Target, a DUF5615 domain-containing protein from Runella: MKFLIDAQLPPALKFVFSSRGYEACHTLDLPFKNDTPDQEIVALAEREGYIVITKDKDFYNSFVLKHQPEKLILVRVGNIRIKDLKAIFENNFDKLLHLLNHKDLVIVGIDKIEIHI

Starting design, a 73-residue helical minibinder: SSEKERKEKEIYKEAAKIAISEYSEDFSDREIMRSIDKALKKVIAKYGMKVDYEKVLDSAYDEFLDRLDALKQ

This is the structural model for those sequences.
Amino acid sequence: MKFLIDAQLPPALKFVFSSRGYEACHTLDLPFKNDTPDQEIVALAEREGYIVITKDKDFYNSFVLKHQPEKLILVRVGNIRIKDLKAIFENNFDKLLHLLNHKDLVIVGIDKIEIHI
Amino acid sequence: SSEKERKEKEIYKEAAKIAISEYSEDFSDREIMRSIDKALKKVIAKYGMKVDYEKVLDSAYDEFLDRLDALKQ
């Protein structure tokens, strides 16, 4: 599993995944940085096999309508300190990975992981 | 170095201050982050030094949230 983190999420979120041996990048790692268009994020994810992590509902809408990106983590937490966001992912990491083996969409909330098919 | 860290702190605090001055309650998460990113580039250029960009961007966001919380109270 490889992860691509969208611009409205902190680049520090990469280290939750990389510390556990998973490849993760952030839009800041891309040539256009945080100006990377959504269609380029989807194209990169489909070409390289990234699971997209985003707060942007436009990715959710694209997933529902076109199943693009192929796998999506939607983060629905509002304004959150980076420490608290990392803790959500750290505390639920094994469950998140288990779900991603069987589901194409996972929704991450303030206290828990929520599932949509 | 500790001098670099001190200047990076000045940089992200100033960037957050600029971003909060432009903030509107109808800003999306994307608009907030674009405002912080734009402000940070401007302040870094003023200092004329290399920074750990990911670290200062993350710190600027948390600083922005501190300022936003202060406005609500």
């Amino acid at each position: 599993m490889k992860f691509l983190i969208d611009a409205q999420l902190p680049p520090a979120l990469k280290f939750v995944f990389s510390s556990r041996g998973y490849e993760a990048c952030h839009t800041l790692d891309l040539p256009f940085k945080n100006d990377t268009p959504d269609q380029e994020i989807v194209a990169l994810a489909e070409r390289e096999g990234y699971i997209v992590i985003t707060k942007d509902k436009d990715f959710y809408n694209s997933f529902v309508l076109k199943h693009q990106p192929e796998k999506l983590i939607l983060v629905r937490v509002g304004n959150i300190r980076i420490k608290d966001l990392k803790a959500i992912f750290e505390n639920n990491f094994d469950k998140l990975l288990h779900l991603l083996n069987h589901k194409d969409l996972v929704i991450v909330g303030i206290d828990k992981i929520e599932i949509h098919i | 170095s500790s001098e670099k860290e001190r200047k990076e702190k000045e940089i992200y605090k100033e960037a957050a201050k600029i971003a909060i001055s432009e903030y509107s309650e109808d800003f999306s998460d994307r608009e907030i982050m674009r405002s912080i990113d734009k402000a940070l580039k401007k302040v870094i250029a003023k200092y004329g030094m290399k920074v750990d960009y990911e670290k200062v961007l993350d710190s600027a966001y948390d600083e922005f949230l501190d300022r936003l919380d202060a406005l609500k109270q």

The site combines nonpolar side chains (Pro10, Pro11, Leu28, Ile82), exposed backbone at Ala12 and Ile82, and charged residues including Lys14, Lys55 and Arg81. The binder's third helix covers most of it, while its second helix meets target Gln8 and Lys55. All structures and binding changes here are computed predictions, not measurements.

## Variant 1: E31Q, D58N

Consider E31Q with D58N, which improves predicted binding over the starting design. Binder position 31 has no steady target contact in either form. Asn58 keeps the hydrogen bond to the target's Ala12 backbone and stays against Pro11 and Ile82, trading contact with Pro10 for Ala12. Nearby, binder Leu57 gains target Pro11, and binder Tyr61 gains Ile82 and a hydrogen bond to the Ile80 backbone. A neutral amide is probably easier to bury here than a carboxylate, though neither replacement is tested alone. Both carry forward into the baseline, the best design so far.

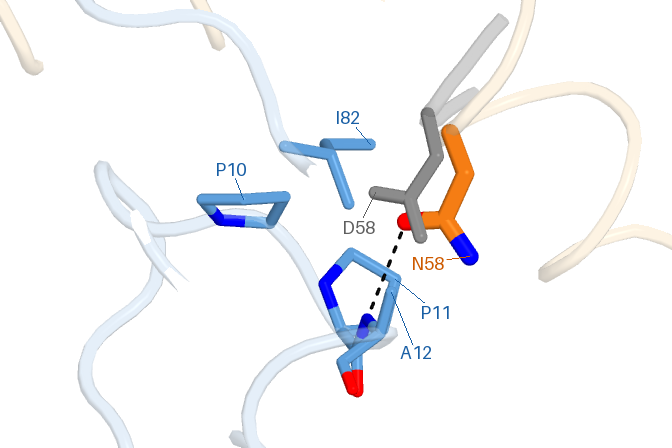
D58N beside target Pro10, Pro11, Ala12 and Ile82, with the old side chain gray, the new one orange and target residues blue. The close-ups each come from a single predicted structure, whose polar contacts are dashed; the description keeps to bonds found in a majority of the models.

## Variant 2: D29E

The D29E variant's computed binding is weaker than the baseline's. Binder Asp29 rests against target Gln8 and forms a salt bridge with Lys55. Glutamate keeps the bridge but touches Gly78 instead of Gln8, suggesting that the shorter acid fits better.

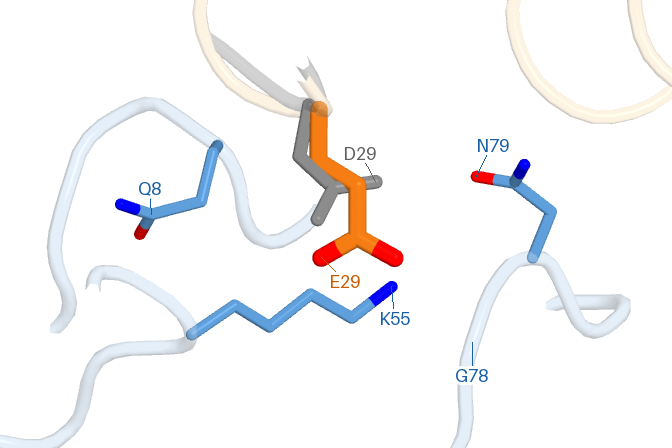
D29E near target Gln8, Lys55 and Gly78.

## Variant 3: L57D, N58M, L65W

Predicted affinity for the L57D, N58M and L65W variant falls sharply. In the baseline, Leu57 covers target Pro11 and Leu28, Asn58 bonds to the Ala12 backbone, and Leu65 lies along Asn79, Ile80 and Arg81. The variant cannot be placed reliably on the target, so a buried charge, a lost hydrogen bond and excess bulk all remain possible causes.

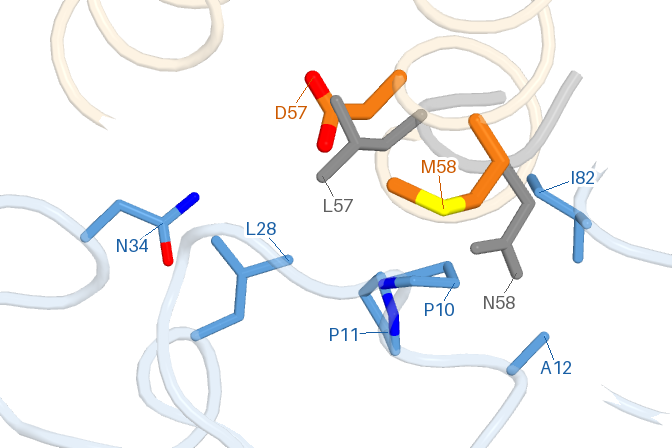
N58M and L57D near target Pro11, Ala12, Leu28 and Ile82.

## Variant 4: D29E, L65E

For D29E with L65E, modelled binding moves steeply downward. No dependable complex emerges. D29E alone costs less, which implicates L65E: a carboxylate probably substitutes poorly for leucine against the target's Asn79 to Arg81 loop, despite the arginine's positive charge.

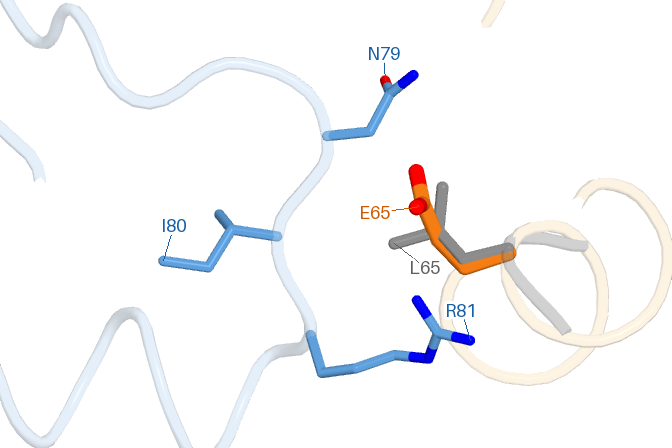
L65E laid onto the earlier design's pose, beside target Asn79, Ile80 and Arg81.

## Variant 5: I36V, N58D, L65E

Following I36V, N58D and L65E, the binder is expected to bind far less tightly. Its bound position is uncertain. Binder Ile36 has no steady target contact, while the other replacements put acids where neutral side chains meet target Pro11 and Ile80. The cost of stripping water from those charges may explain the loss.

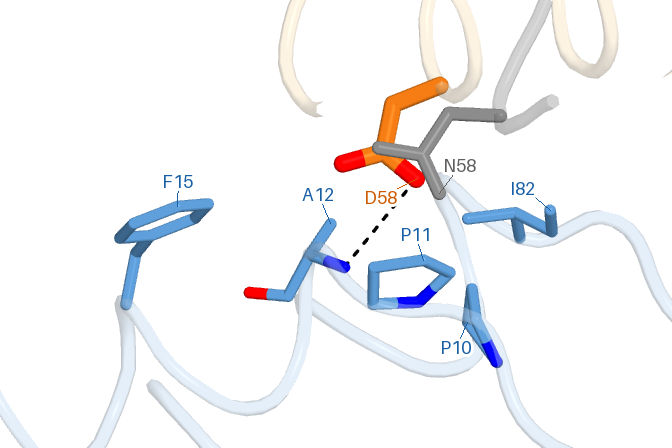
N58D near target Pro10, Pro11, Ala12 and Ile82.

## Variant 6: E54M, N58E

The predicted consequence of E54M with N58E is a large loss of binding. Methionine cannot reproduce binder Glu54's salt bridge to target Lys14, and glutamate adds length and charge where Asn58 meets the target's Ala12 backbone. Either could matter, and there is no trustworthy complex to distinguish them.

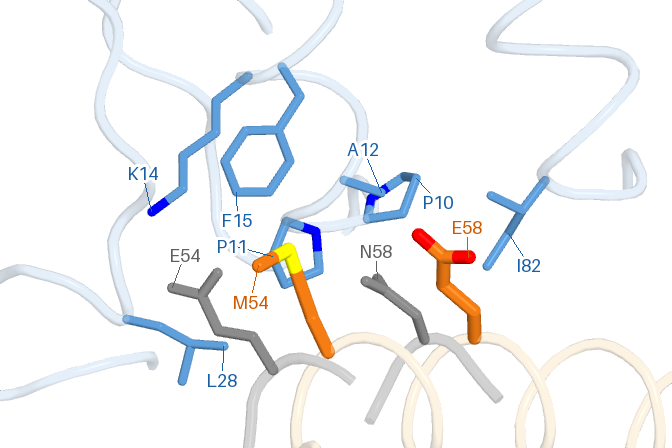
N58E and E54M near target Pro11, Ala12, Lys14 and Ile82.

## Variant 7: R30K, E54V

Consider R30K with E54V, which greatly worsens predicted binding. The baseline's Arg30 forms salt bridges with target Asp6, Asp38 and Asp56. Lysine retains that positive charge, whereas valine at 54 removes the partner for target Lys14 and favors helices less. E54V looks the harsher change, but without a reliable bound structure that is only an inference.

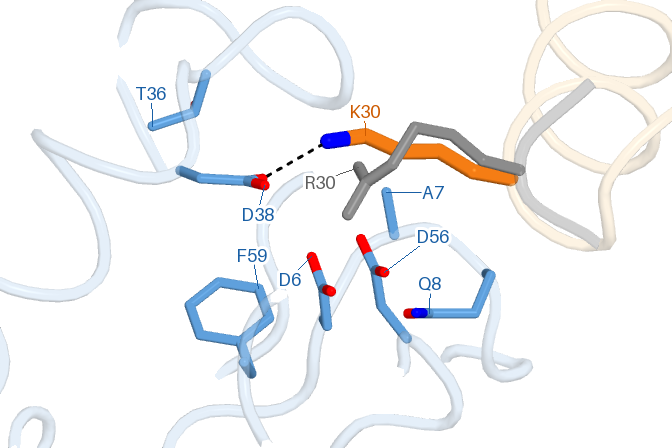
R30K near target Asp6, Asp38 and Asp56.

## Variant 8: E54R

The E54R variant's modelled binding is much weaker than the baseline's. Binder Glu54 sits on target Pro11, attracted to Lys14 but close to the like charge of the target's Asp29. Arginine reverses this arrangement, pairing with Asp29 and approaching the positive Lys14, while also touching Leu28. Complementing Lys14 appears to matter more than relieving the repulsion between the acids.

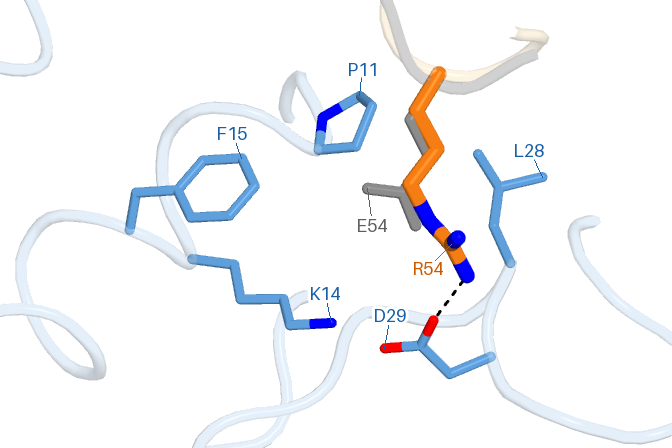
E54R near target Pro11, Lys14, Leu28 and Asp29.

## Variant 9: E54R, D66E, D69N

Predicted affinity for the E54R, D66E and D69N variant drops steeply. No credible bound arrangement is found. Binder Asp66 and Asp69 both pair with target Arg81 in the baseline; one is now longer and the other neutral. Their effects cannot be separated from that of E54R, which is very damaging by itself.

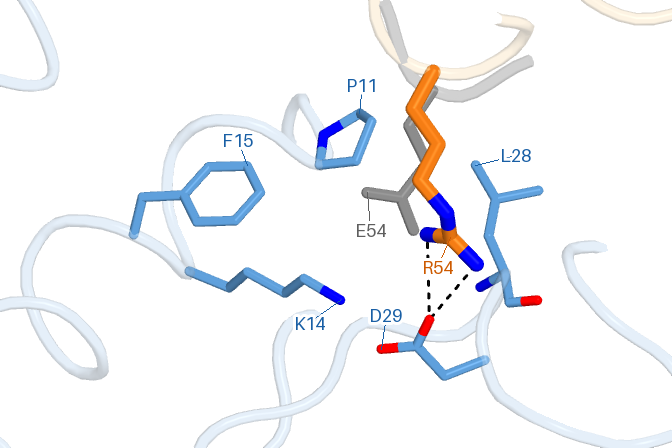
E54R with target Pro11, Lys14, Phe15, Leu28 and Asp29.

## Variant 10: N58F, L65R

With N58F and L65R, computed binding heads sharply downward. Phenylalanine cannot supply asparagine's side-chain hydrogen bond to target Ala12, and arginine at 65 would bring positive charge toward target Arg81. Both explanations are tentative, since the binder's placement is unresolved.

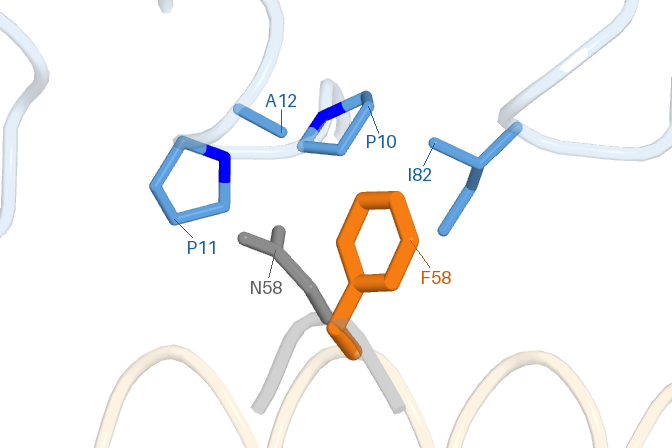
N58F near target Pro10, Pro11, Ala12 and Ile82.

## Variant 11: R30L, Y53F

Following R30L and Y53F, the binder is predicted to bind about as tightly as the baseline. Leu30 gives up arginine's salt bridges for contact with target Ala7, and Phe53 lies against target Leu28 as tyrosine does. Neither those bridges nor the tyrosine hydroxyl seems essential, although opposing effects could cancel. Neither replacement is kept.

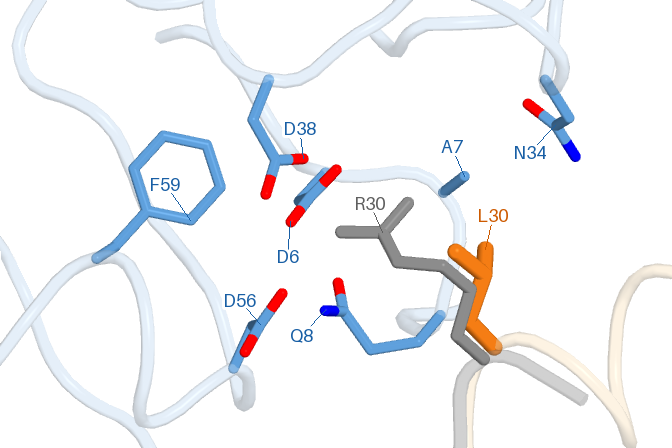
R30L near target Asp6, Ala7, Asp38 and Asp56.

## Variant 12: R34K, D37S

For R34K with D37S, the modelled result is a loss of binding. Binder Arg34 only grazes target Asp35, and lysine makes no lasting contact. Position 37 brushes target Asn34 with either side chain. Elsewhere, binder Tyr61 loses its hydrogen bond to the target's Ile80 backbone, but these small differences do not clearly explain the result.

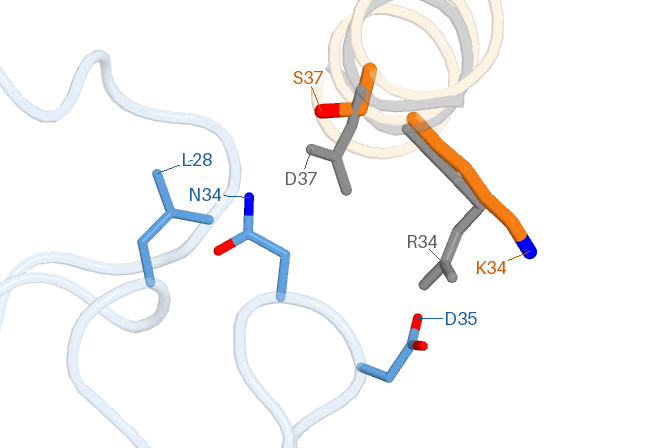
D37S and R34K near target Leu28, Asn34 and Asp35.

## Variant 13: E54D

Consider E54D, which severely weakens predicted binding. The charge is unchanged, yet the binder no longer has a well-defined position on the target. Aspartate is one methylene shorter and may be unable both to cover target Pro11 and to reach Lys14. Position 54 appears to need length as well as negative charge.

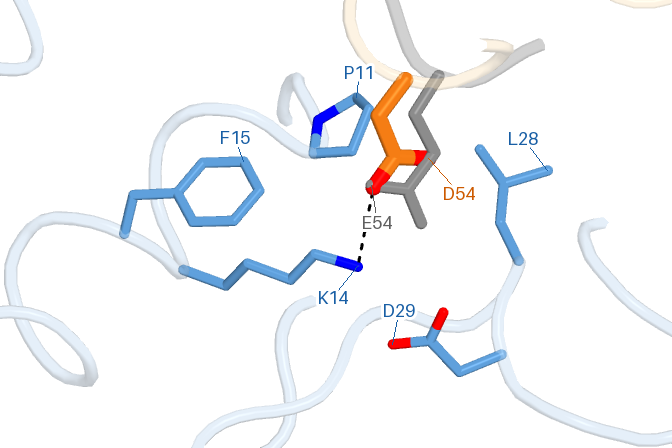
E54D near target Pro11, Lys14 and Asp29.

## Variant 14: Y61W

The Y61W variant's computed binding is far weaker than the baseline's. Binder Tyr61 lies against target Pro10 and Ile82 and hydrogen-bonds to the Ile80 backbone. Tryptophan keeps the bond and the Ile82 contact but loses Pro10. The larger ring probably fits this surface poorly, although the visible change is modest for so large a loss.

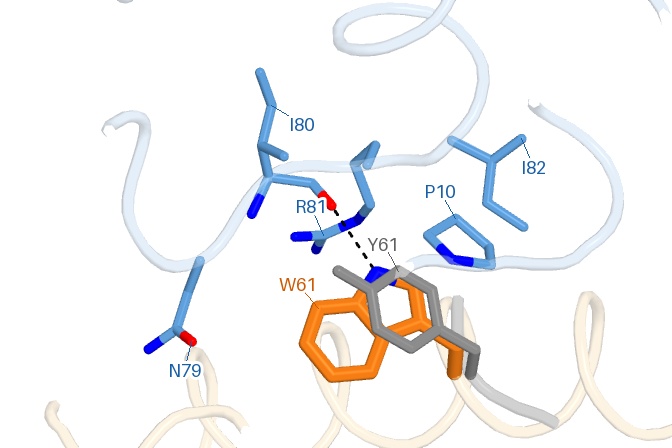
Y61W near target Pro10, Ile80 and Ile82.

## Variant 15: L65V

Predicted affinity for the L65V variant goes up. Valine still contacts target Asn79, Ile80 and Arg81, although Arg81 loses both its hydrogen bond to the binder backbone at 65 and its salt bridge with binder Asp69. The contacts offer no clear reason for the gain; a compact nonpolar side chain may simply sit better against this loop. L65V joins the baseline.

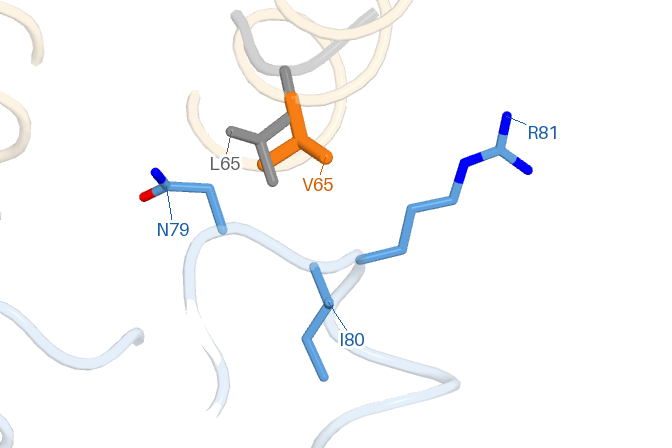
L65V beside target Asn79, Ile80 and Arg81.

## Variant 16: S2T, D37E, D69N

With S2T, D37E and D69N, modelled binding moves upward. Where binder Asp37 only brushes target Asn34, the longer Glu37 rests against it and forms a hydrogen bond. Thr2 makes no steady target contact, and Asn69 just grazes target Asn79. Contact with target Leu28 passes from binder Leu57 to Glu54, and Tyr61 loses its hydrogen bond to target Ile80, so that bond seems dispensable. The added reach at 37 is a plausible cause, but is not isolated. All three replacements enter the baseline.

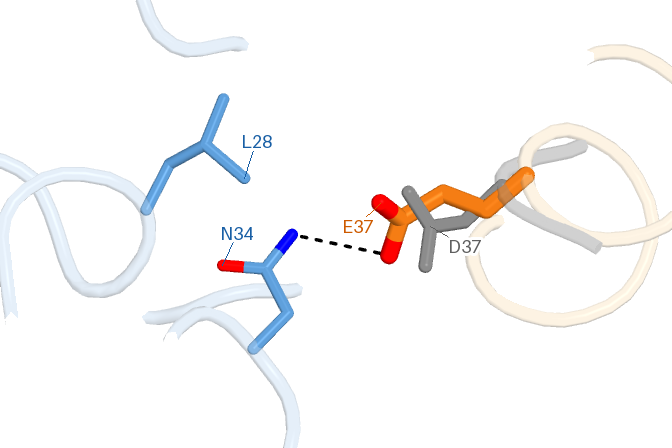
D37E near target Leu28 and Asn34.

## Variant 17: Y53W

Following Y53W, the binder is expected to bind less tightly. Both rings contact target Leu28, and tryptophan gains no new partner. Since phenylalanine is tolerated in variant 11, a single ring may fit better, though the contacts do not show why.

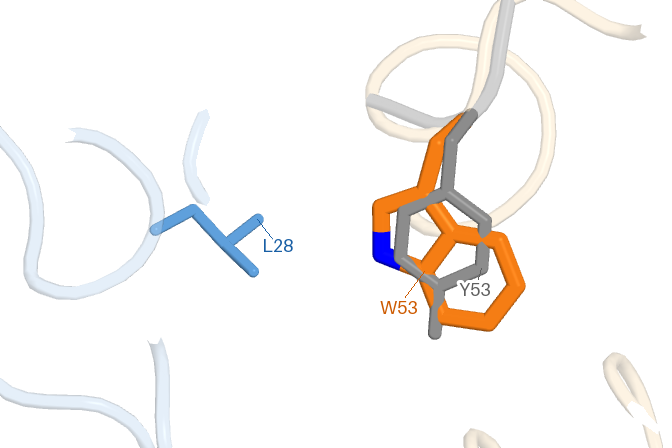
Y53W beside target Leu28.

## Variant 18: R30V, N58D, D66Q

The computed consequence of R30V, N58D and D66Q is a loss of binding. Binder Arg30 only skims target Ala7 and Gln8 in this baseline, while valine settles against Gln8 and Asp56. Asp58 keeps asparagine's contacts but restores a charge beside nonpolar residues. Gln66 gives up the salt bridge with target Arg81 and scarcely reaches it, and binder Glu54 loses target Leu28. The charge changes at 58 and 66 are reasonable suspects, but neither is tested alone.

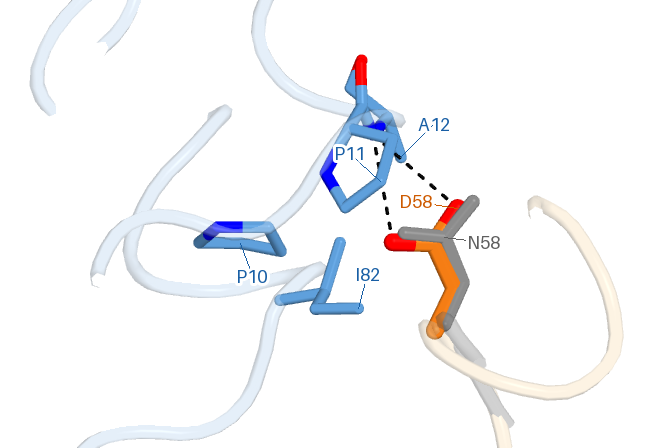
N58D with target Pro10, Pro11, Ala12 and Ile82.

## The resulting design

The best design is variant 16, which carries S2T, E31Q, D37E, D58N, L65V and D69N. It is predicted to bind far better than the starting design, and its interface is modelled with confidence.

Final sequence: STEKERKEKEIYKEAAKIAISEYSEDFSDRQIMRSIEKALKKVIAKYGMKVDYEKVLNSAYDEFVDRLNALKQ

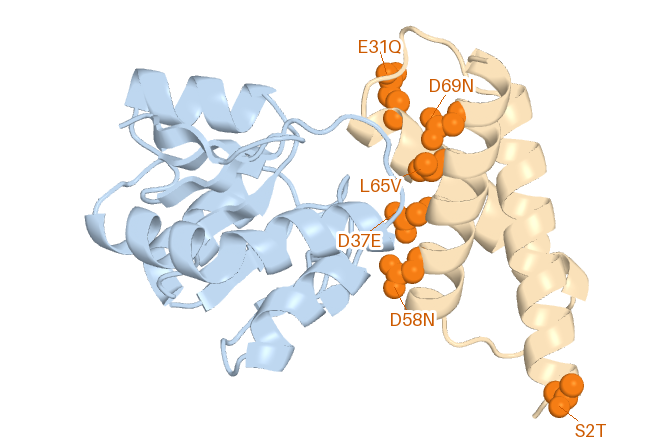
The final complex, with the target pale blue, the binder pale orange and side chains that differ from the start as orange spheres.

## What this target wants

The predictions favor an interface carried by the binder's third helix. Single replacements give the firmest evidence: glutamate at 54 for target Pro11 and Lys14, tyrosine at 61 for Pro10 and Ile82, and compact, nonpolar valine at 65 for the Asn79 to Arg81 loop. Combined replacements suggest neutral asparagine at 58 for the target's Ala12 backbone. Binder Leu57 covers target Pro11, and Asp62 and Asp66 pair with target Arg81, though their individual contributions are untested.

Around this core, the predictions favor aspartate at binder position 29 for target Gln8 and Lys55, a single aromatic ring at 53 for Leu28, and probably glutamate at 37 for Asn34. Position 30 appears able to do without its salt bridges. They disfavor shortening Glu54 or reversing its charge, lengthening binder Asp29, and placing tryptophan at 53 or 61. Charged or bulky replacements at 58 and 65 are also best avoided, since every combination containing one weakens predicted binding.